# Nanobody design against an anti-sigma factor antagonist

The starting design is a 126-residue nanobody that meets an anti-sigma factor antagonist from Eubacteriales with both its CDR loops and its framework.

Target: MLDINMKENGKELTVELKGELNVGTSPELEQALKGKLEEVDKLIFDLSGLEYISSAGLRVLLFSHQTVSKNGTMIIRNLTDEVKDIFEVTGFSDAMNIE

Starting design: EVQLQASGGGLVQAGGSLRLSCAASGRTSGIAAMAWFRQAPGKEREFVTAINWSDGTTSYTDSVKGRFTISRDNAKNTVYLEMNSLKPEDTAVYYCATVSRDYYDSDGDLVLKLYWGQGTQVTVSS

Here is the predicted structure of the unmutated complex.
């Protein structure tokens, strides 16, 4: 189950995720982001409620980063312990701007 | 399930060197990366270094760069940590960890699982 909460403020988009980002829920995030990433200067993922991420989830975050980086920046905030450990072990942390 | 066995810890004087190893067994075909963490007494566990299992790309926490080297032997499913120029603040229990792509769940998701080994004690005397 994934709960997606999005806030737009000018060219800044904040996306709050709660639950799990996996093969079953990644399409929901992709659909919510559709058409929005090209319009923003700053994309913020607030992952304070994200308890798990799979390979499918990592791909959505990577695609979002690649898309936004053409025109702006992406920031990841508030990783939970398990997701942080996964990011560190996989090297995903090195590719991302994490606060 | 993946089991991790770390070894190589011990007591060493400041400036000295140690080499840790961590062997993986069980369902090792899905290993995506292996890493070392450490936990000093009374502190939270912290990331030290990781290596990508397929291409050998490494990452290091800033406090160990230039002193620690991670390497792998894919045939033995083993990761190594060469620790040089050790300092008293490196004193900790060192844990190995792996992220494995173990299996597809009932929904067809390729599950990433984080596995931890038991620790090995490294003590650096002044």
């Amino acid at each position: 189950m994934l709960d997606i909460n999005m806030k737009e403020n000018g060219k800044e988009l904040t996306v709050e995720l709660k639950g799990e980002l996996n093969v079953g829920t990644s399409p929901e995030l992709e659909q919510a982001l559709k058409g929005k990433l090209e319009e923003v200067d700053k994309l913020i993922f607030d992952l304070s409620g994200l308890e798990y991420i799979s390979s499918a989830g990592l791909r959505v975050l990577l695609f979002s980063h690649q898309t936004v980086s053409k025109n702006g920046t992406m920031i990841i905030r508030n990783l939970t312990d398990e997701v942080k450990d996964i990011f560190e072990v996989t090297g995903f942390s090195d590719a991302m701007n994490i606060e | 399930e993946v089991q991790l066995q770390a070894s190589g810890g011990g007591l060493v004087q400041a400036g000295g060197s140690l080499r840790l190893s961590c062997a993986a067994s069980g369902r090792t075909s899905g290993i995506a990366a292996m890493a070392w963490f450490r936990q000093a007494p009374g502190k939270e566990r912290e990331f030290v270094t990781a290596i990508n299992w397929s291409d050998g790309t490494t990452s290091y926490t800033d406090s160990v760069k230039g002193r620690f080297t991670i390497s792998r032997d894919n045939a033995k499913n083993t990761v190594y940590l060469e620790m040089n120029s050790l300092k008293p603040e490196d004193t900790a229990v060192y844990y190995c960890a792996t992220v494995s792509r173990d299996y597809y769940d009932s929904d067809g998701d390729l599950v990433l699982k984080l596995y931890w080994g038991q620790g090995t004690q490294v003590t650096v005397s002044s």

Numbering runs sequentially along each chain rather than by an antibody scheme, and residues belong to the nanobody unless marked as the target's. All structures and changes in binding are predictions, not measurements.

Ala33, Ala35, Phe37, Ala50 and Val99 surround target Val89. Phe37, Leu114 and Trp116 lie against target Asp85, and Phe47 against target Glu88. In CDR3, Asp109 reaches target Asn22, Val23 and Ser54, while Leu112 hydrogen-bonds through its backbone to target Tyr52.

## Around target Val89 and Thr90

A33L enlarges a CDR1 alanine that rests on target Val89. Predicted binding is reduced, and the mutant has no reliable docked position. The space probably suits a methyl group better than a branched chain.

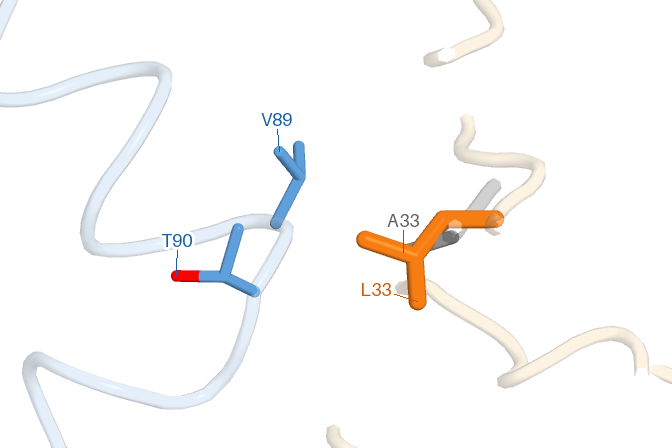
A33L beside target Val89 and Thr90, with the old side chain gray, the new one orange and target residues blue. Each close-up shows one of several predicted models, with close polar atoms joined by dashes; a bond that most other predictions lack is treated as absent in the text.

A35F replaces another alanine on target Val89, and S59Y a CDR2 serine that grazes target Glu88 and Asp94. This mutant comes out far behind in the prediction, with its placement uncertain. Crowding around the valine is plausible, though either ring could be responsible.

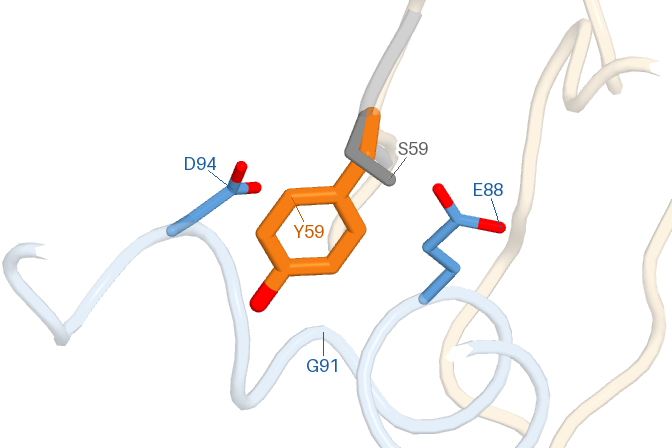
S59Y, laid onto the earlier design's pose, with target Glu88, Gly91 and Asp94.

A32Y and Y104N change two residues with no steady hold on the target. Predicted binding is improved, and this mutant becomes the current lead. Tyr32 lies against target Thr90, and Asn104 brushes target Tyr52. Val99 and Leu112 both gain target Ile86, and Leu112 trades its bond to target Tyr52 for backbone pairing with target Ile53. The added packing may explain the gain, but neither replacement is isolated.

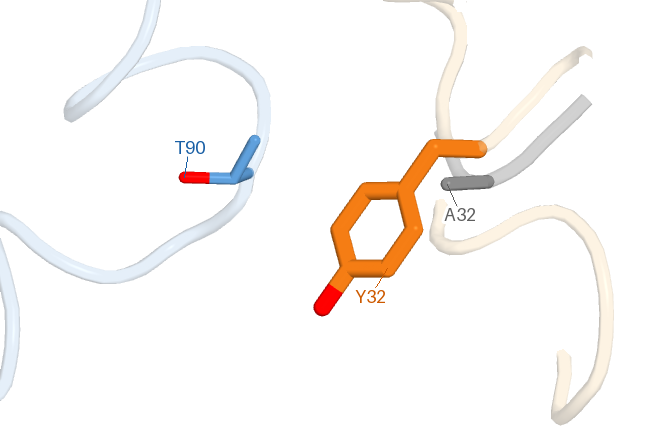
A32Y with target Thr90.

## CDR3 between target Ile53 and Ile86

V99Y alters a valine touching target Ile86, Val89 and Thr90, while L112M alters the leucine against target Ile53, Leu58 and Ile86. The prediction puts the pair far behind. The nanobody shifts: Tyr99 bonds to the target's Ile53 backbone but leaves its Val89, Met112 keeps only a backbone bond to target Tyr52, and Asp109 loses target Asn22 and Val23. The tyrosine may be displacing the loop.

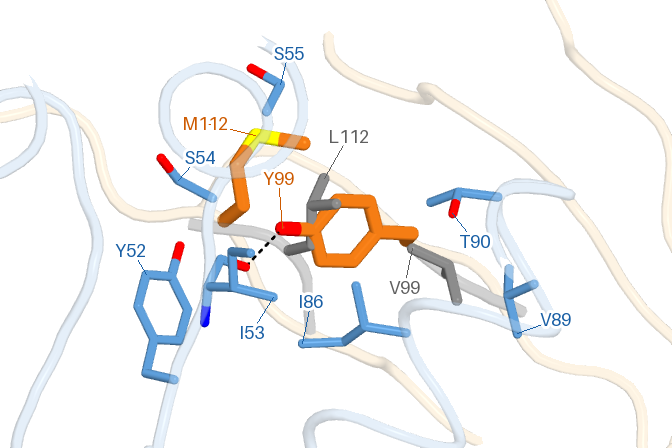
V99Y and L112M among target Tyr52 to Ser55, Ile86, Val89 and Thr90.

L112V shortens that same leucine on its own. Predicted binding is reduced. Val112 sits on target Ser54 and Ser55, and its backbone bond reverts to target Tyr52. It seems too short to reach the hydrophobic patch at target Leu58 and Ile86.

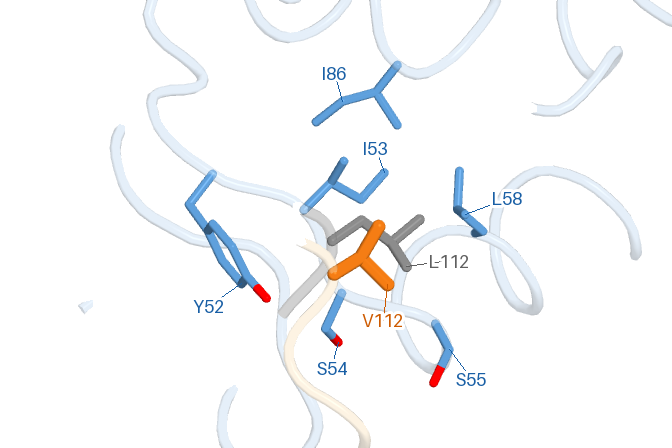
L112V with target Tyr52 to Ser55, Leu58 and Ile86.

V99F puts a ring in place of the valine on target Ile86, Val89 and Thr90, and L110I changes a leucine paired by its backbone with target Ser55. Predicted binding is sharply reduced, and no dependable complex emerges. Both mutants with an aromatic at 99 suggest limited room there, although each carries a second replacement.

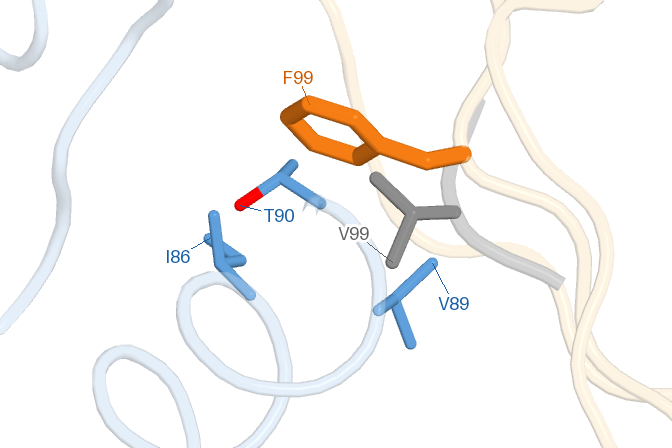
V99F with target Ile86, Val89 and Thr90.

L114Y replaces a leucine lying on target Asp85 and Ile86. It comes out far behind in the prediction, without a settled binding position. A long, rigid phenol probably fits poorly against this helix.

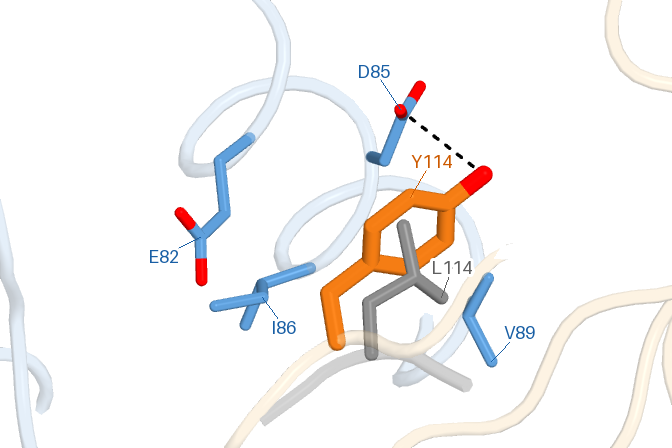
L114Y with target Glu82, Asp85, Ile86 and Val89.

D107S changes an aspartate that skims target Val23, L110F the leucine paired with target Ser55, and L112I the leucine on the hydrophobic patch. Together they fall behind in the prediction. Ser107 makes no lasting contact, and Phe110 rests on target Ser55 without the backbone pairing. Ile112 withdraws from target Leu58 and Ile86 as valine does, hinting that branching near the backbone is unhelpful here.

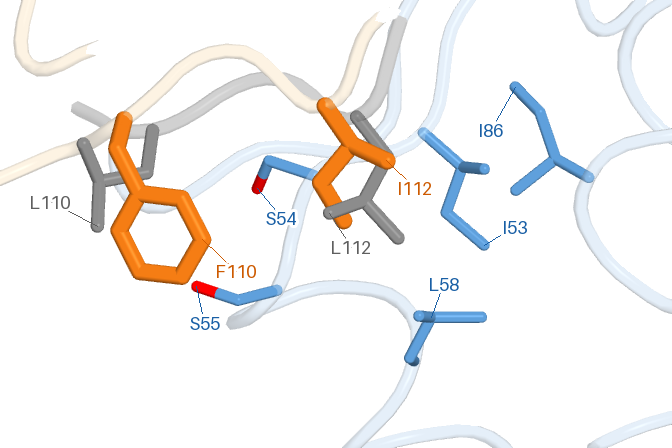
L112I and L110F with target Ile53 to Ser55, Leu58 and Ile86.

## Target Ser55, Tyr52 and Glu20

R101E reverses the charge of an arginine in faint contact with target Ser55. Predicted binding is greatly improved, making this the current lead. Glu101 hydrogen-bonds to that serine's side chain and backbone. Asn104 now bonds to target Glu20 and leans on target Tyr52, while Asp109 releases target Val23. A carboxylate suits hydrogen-bond donors in a helix like this one, though simply removing arginine may also help.

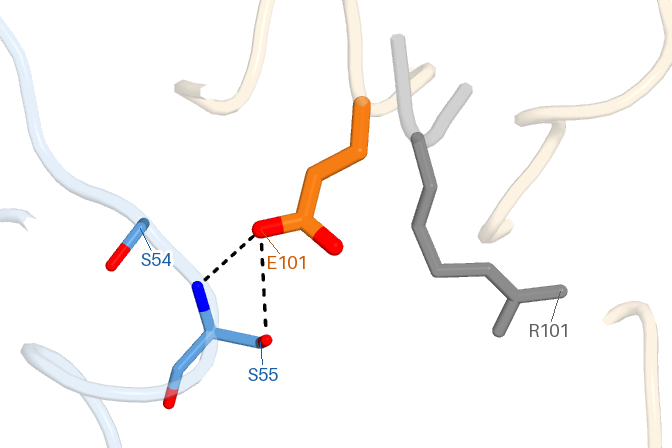
R101E with target Ser54 and Ser55.

Y32A removes the ring on target Thr90, D55S changes a CDR2 residue with no steady contact, and N104D alters the asparagine on target Glu20 and Tyr52. Against the current lead, predicted binding is reduced. Neither Ala32 nor the nanobody's Ser55 holds the target, Asp104 brings its negative charge near target Glu20, and Glu101 loses its bond to the target backbone. Lost packing and repulsion could both contribute.

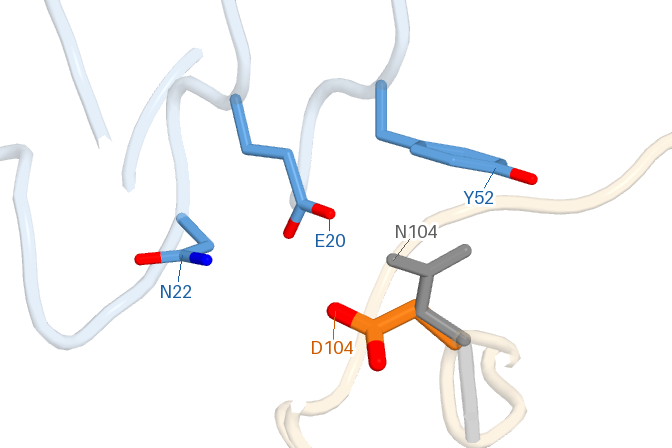
N104D with target Glu20, Asn22 and Tyr52.

## Target Leu58, Ile86 and the neighbouring loops

L112D puts a charge in place of the leucine on target Ile53, Ser54, Leu58 and Ile86, and L114V trims the one on target Glu82, Asp85 and Ile86. This mutant lands far behind in the prediction and cannot be placed with confidence. Burying a carboxylate among hydrophobic residues is likely costly, and the smaller valine may add to the loss.

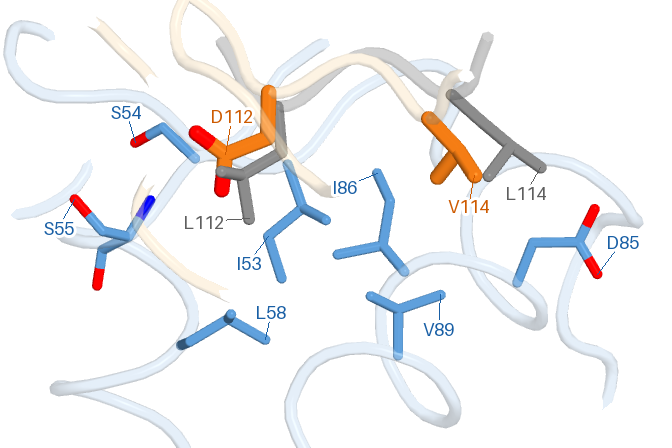
L112D and L114V with target Ile53 to Ser55, Leu58, Asp85, Ile86 and Val89.

L112A cuts the leucine on that patch down to a methyl group. Predicted binding is greatly reduced. Ala112 only grazes target Ile53, Ser54 and Ile86. Glu101 loses its bond to the target backbone and Asn104 its contacts, although Asp109 regains target Val23. The side chain at 112 appears to anchor the wider loop.

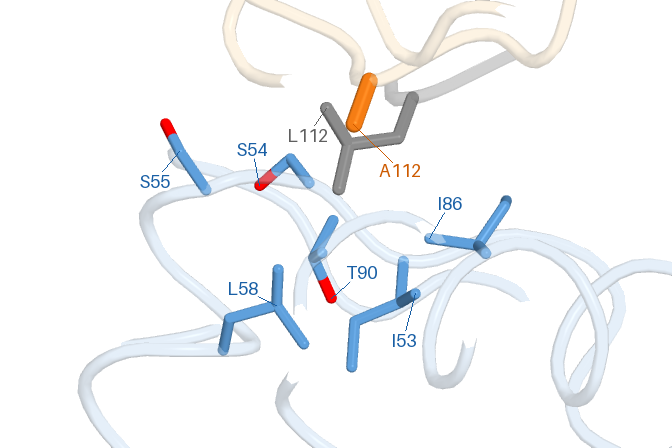
L112A with target Ile53 to Ser55, Leu58, Ile86 and Thr90.

E101D shortens the glutamate bonded to target Ser55, and L110P replaces a leucine now just brushing target Asn22 and Ser54. The pair comes out ahead in the prediction and becomes the current lead. Asp101 has no steady contact, and Pro110 only skims target Ser54. Tyr103 takes over target Tyr52 from Asn104, and Asp105 settles against target Glu20 despite their like charges. These contacts do not readily explain the gain, though proline may stiffen the loop favorably.

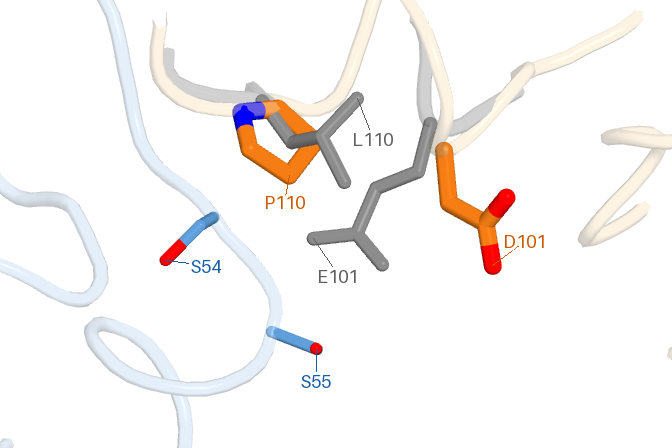
E101D and L110P with target Ser54 and Ser55.

Y103F removes the hydroxyl from the tyrosine on target Tyr52, while L112I changes the leucine on target Ser54, Leu58 and Ile86. Predicted binding is heavily reduced. Phe103 lets go, and Ile112 keeps its backbone pairing but again misses target Leu58. Tyr32 and Asp105 also lose their contacts, so the cost may be spread across both replacements.

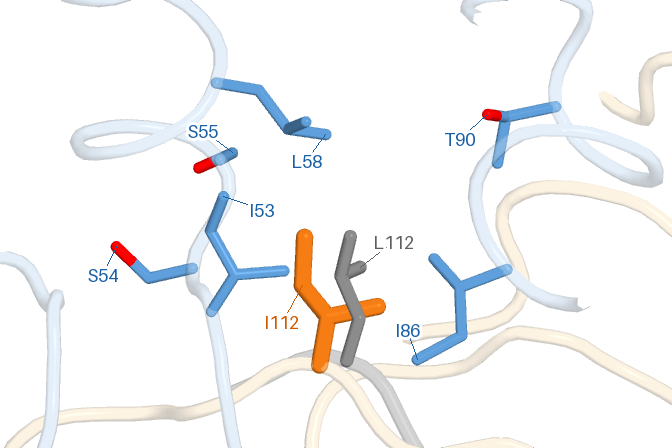
L112I with target Ile53 to Ser55, Leu58, Ile86 and Thr90.

D55S again changes the CDR2 aspartate that lacks steady contact, joined by D109F at the residue on target Asn22 and Val23, and L112F at the leucine on the hydrophobic patch. Predicted binding is improved, and this becomes the current lead. The nanobody's Ser55 stays disengaged, while Phe109 extends to target Gly24. Phe112 keeps the backbone pairing and covers target Ile53, Ser54, Ser55, Leu58, Ile86 and Thr90. Fuller hydrophobic coverage is the likely reason, but neither ring is tested alone.

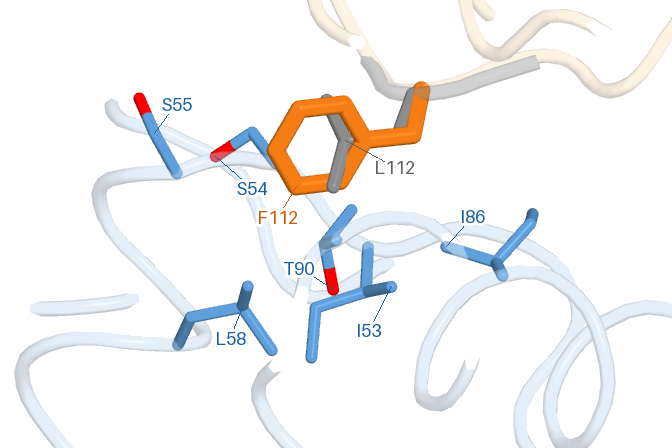
L112F with target Ile53 to Ser55, Leu58, Ile86 and Thr90.

Y103T replaces the tyrosine on target Tyr52, and P110L restores leucine where proline skims target Ser54. The prediction leaves this mutant far behind. Thr103 has no stable contact, Leu110 only grazes target Asn22 and Ser54, and Lys113 loses its salt bridge to target Glu82. Lost ring packing, a looser loop or both may be responsible.

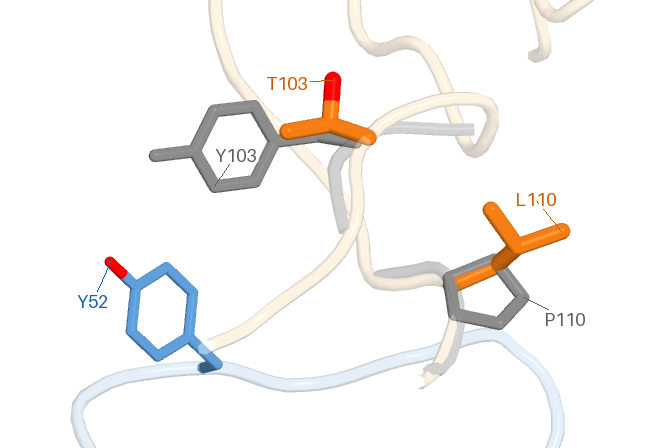
P110L and Y103T with target Tyr52.

## The whole interface

The best design carries A32Y, D55S, R101D, Y104N, D109F, L110P and L112F. Its modelled interface is confident, and its predicted binding is far ahead of the start.

Final design: EVQLQASGGGLVQAGGSLRLSCAASGRTSGIYAMAWFRQAPGKEREFVTAINWSSGTTSYTDSVKGRFTISRDNAKNTVYLEMNSLKPEDTAVYYCATVSDDYNDSDGFPVFKLYWGQGTQVTVSS

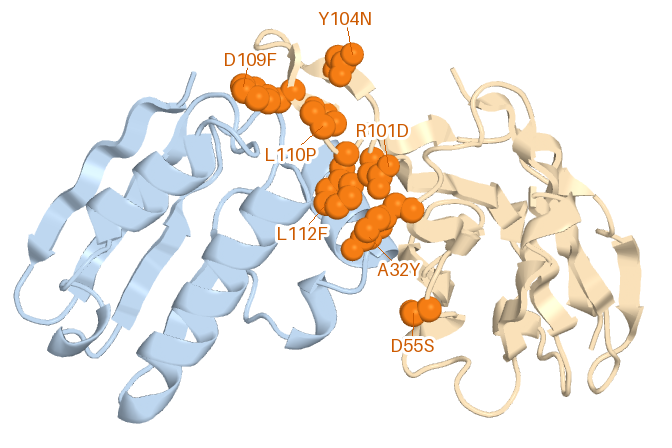
The final complex, with the target pale blue, the nanobody pale orange and side chains that differ from the start as orange spheres.

The predictions favor a large hydrophobic residue at 112, reaching target Leu58 and Ile86 while its backbone pairs with target Ile53. Around target Val89 and Ile86, they favor keeping alanine at 33 and 35, valine at 99 and leucine at 114.

At the edges, the preferred design places Tyr32 on target Thr90, Tyr103 on target Tyr52 and Phe109 over target Asn22 to Gly24, with proline at 110. The support for these comes from combined replacements. Position 101 does better with an acid than with arginine, even without a steady contact. Arg45 and Lys113 form salt bridges with target Asp85 and Glu82, and Asp105, Ser106 and Asp107 supply hydrogen bonds around target Glu20 and Asn22, so acids are tolerated at some positions there.

The predictions argue against added bulk at 33 and 114, and probably at 35 and 99. Above all, they disfavor small, charged or beta-branched side chains at 112.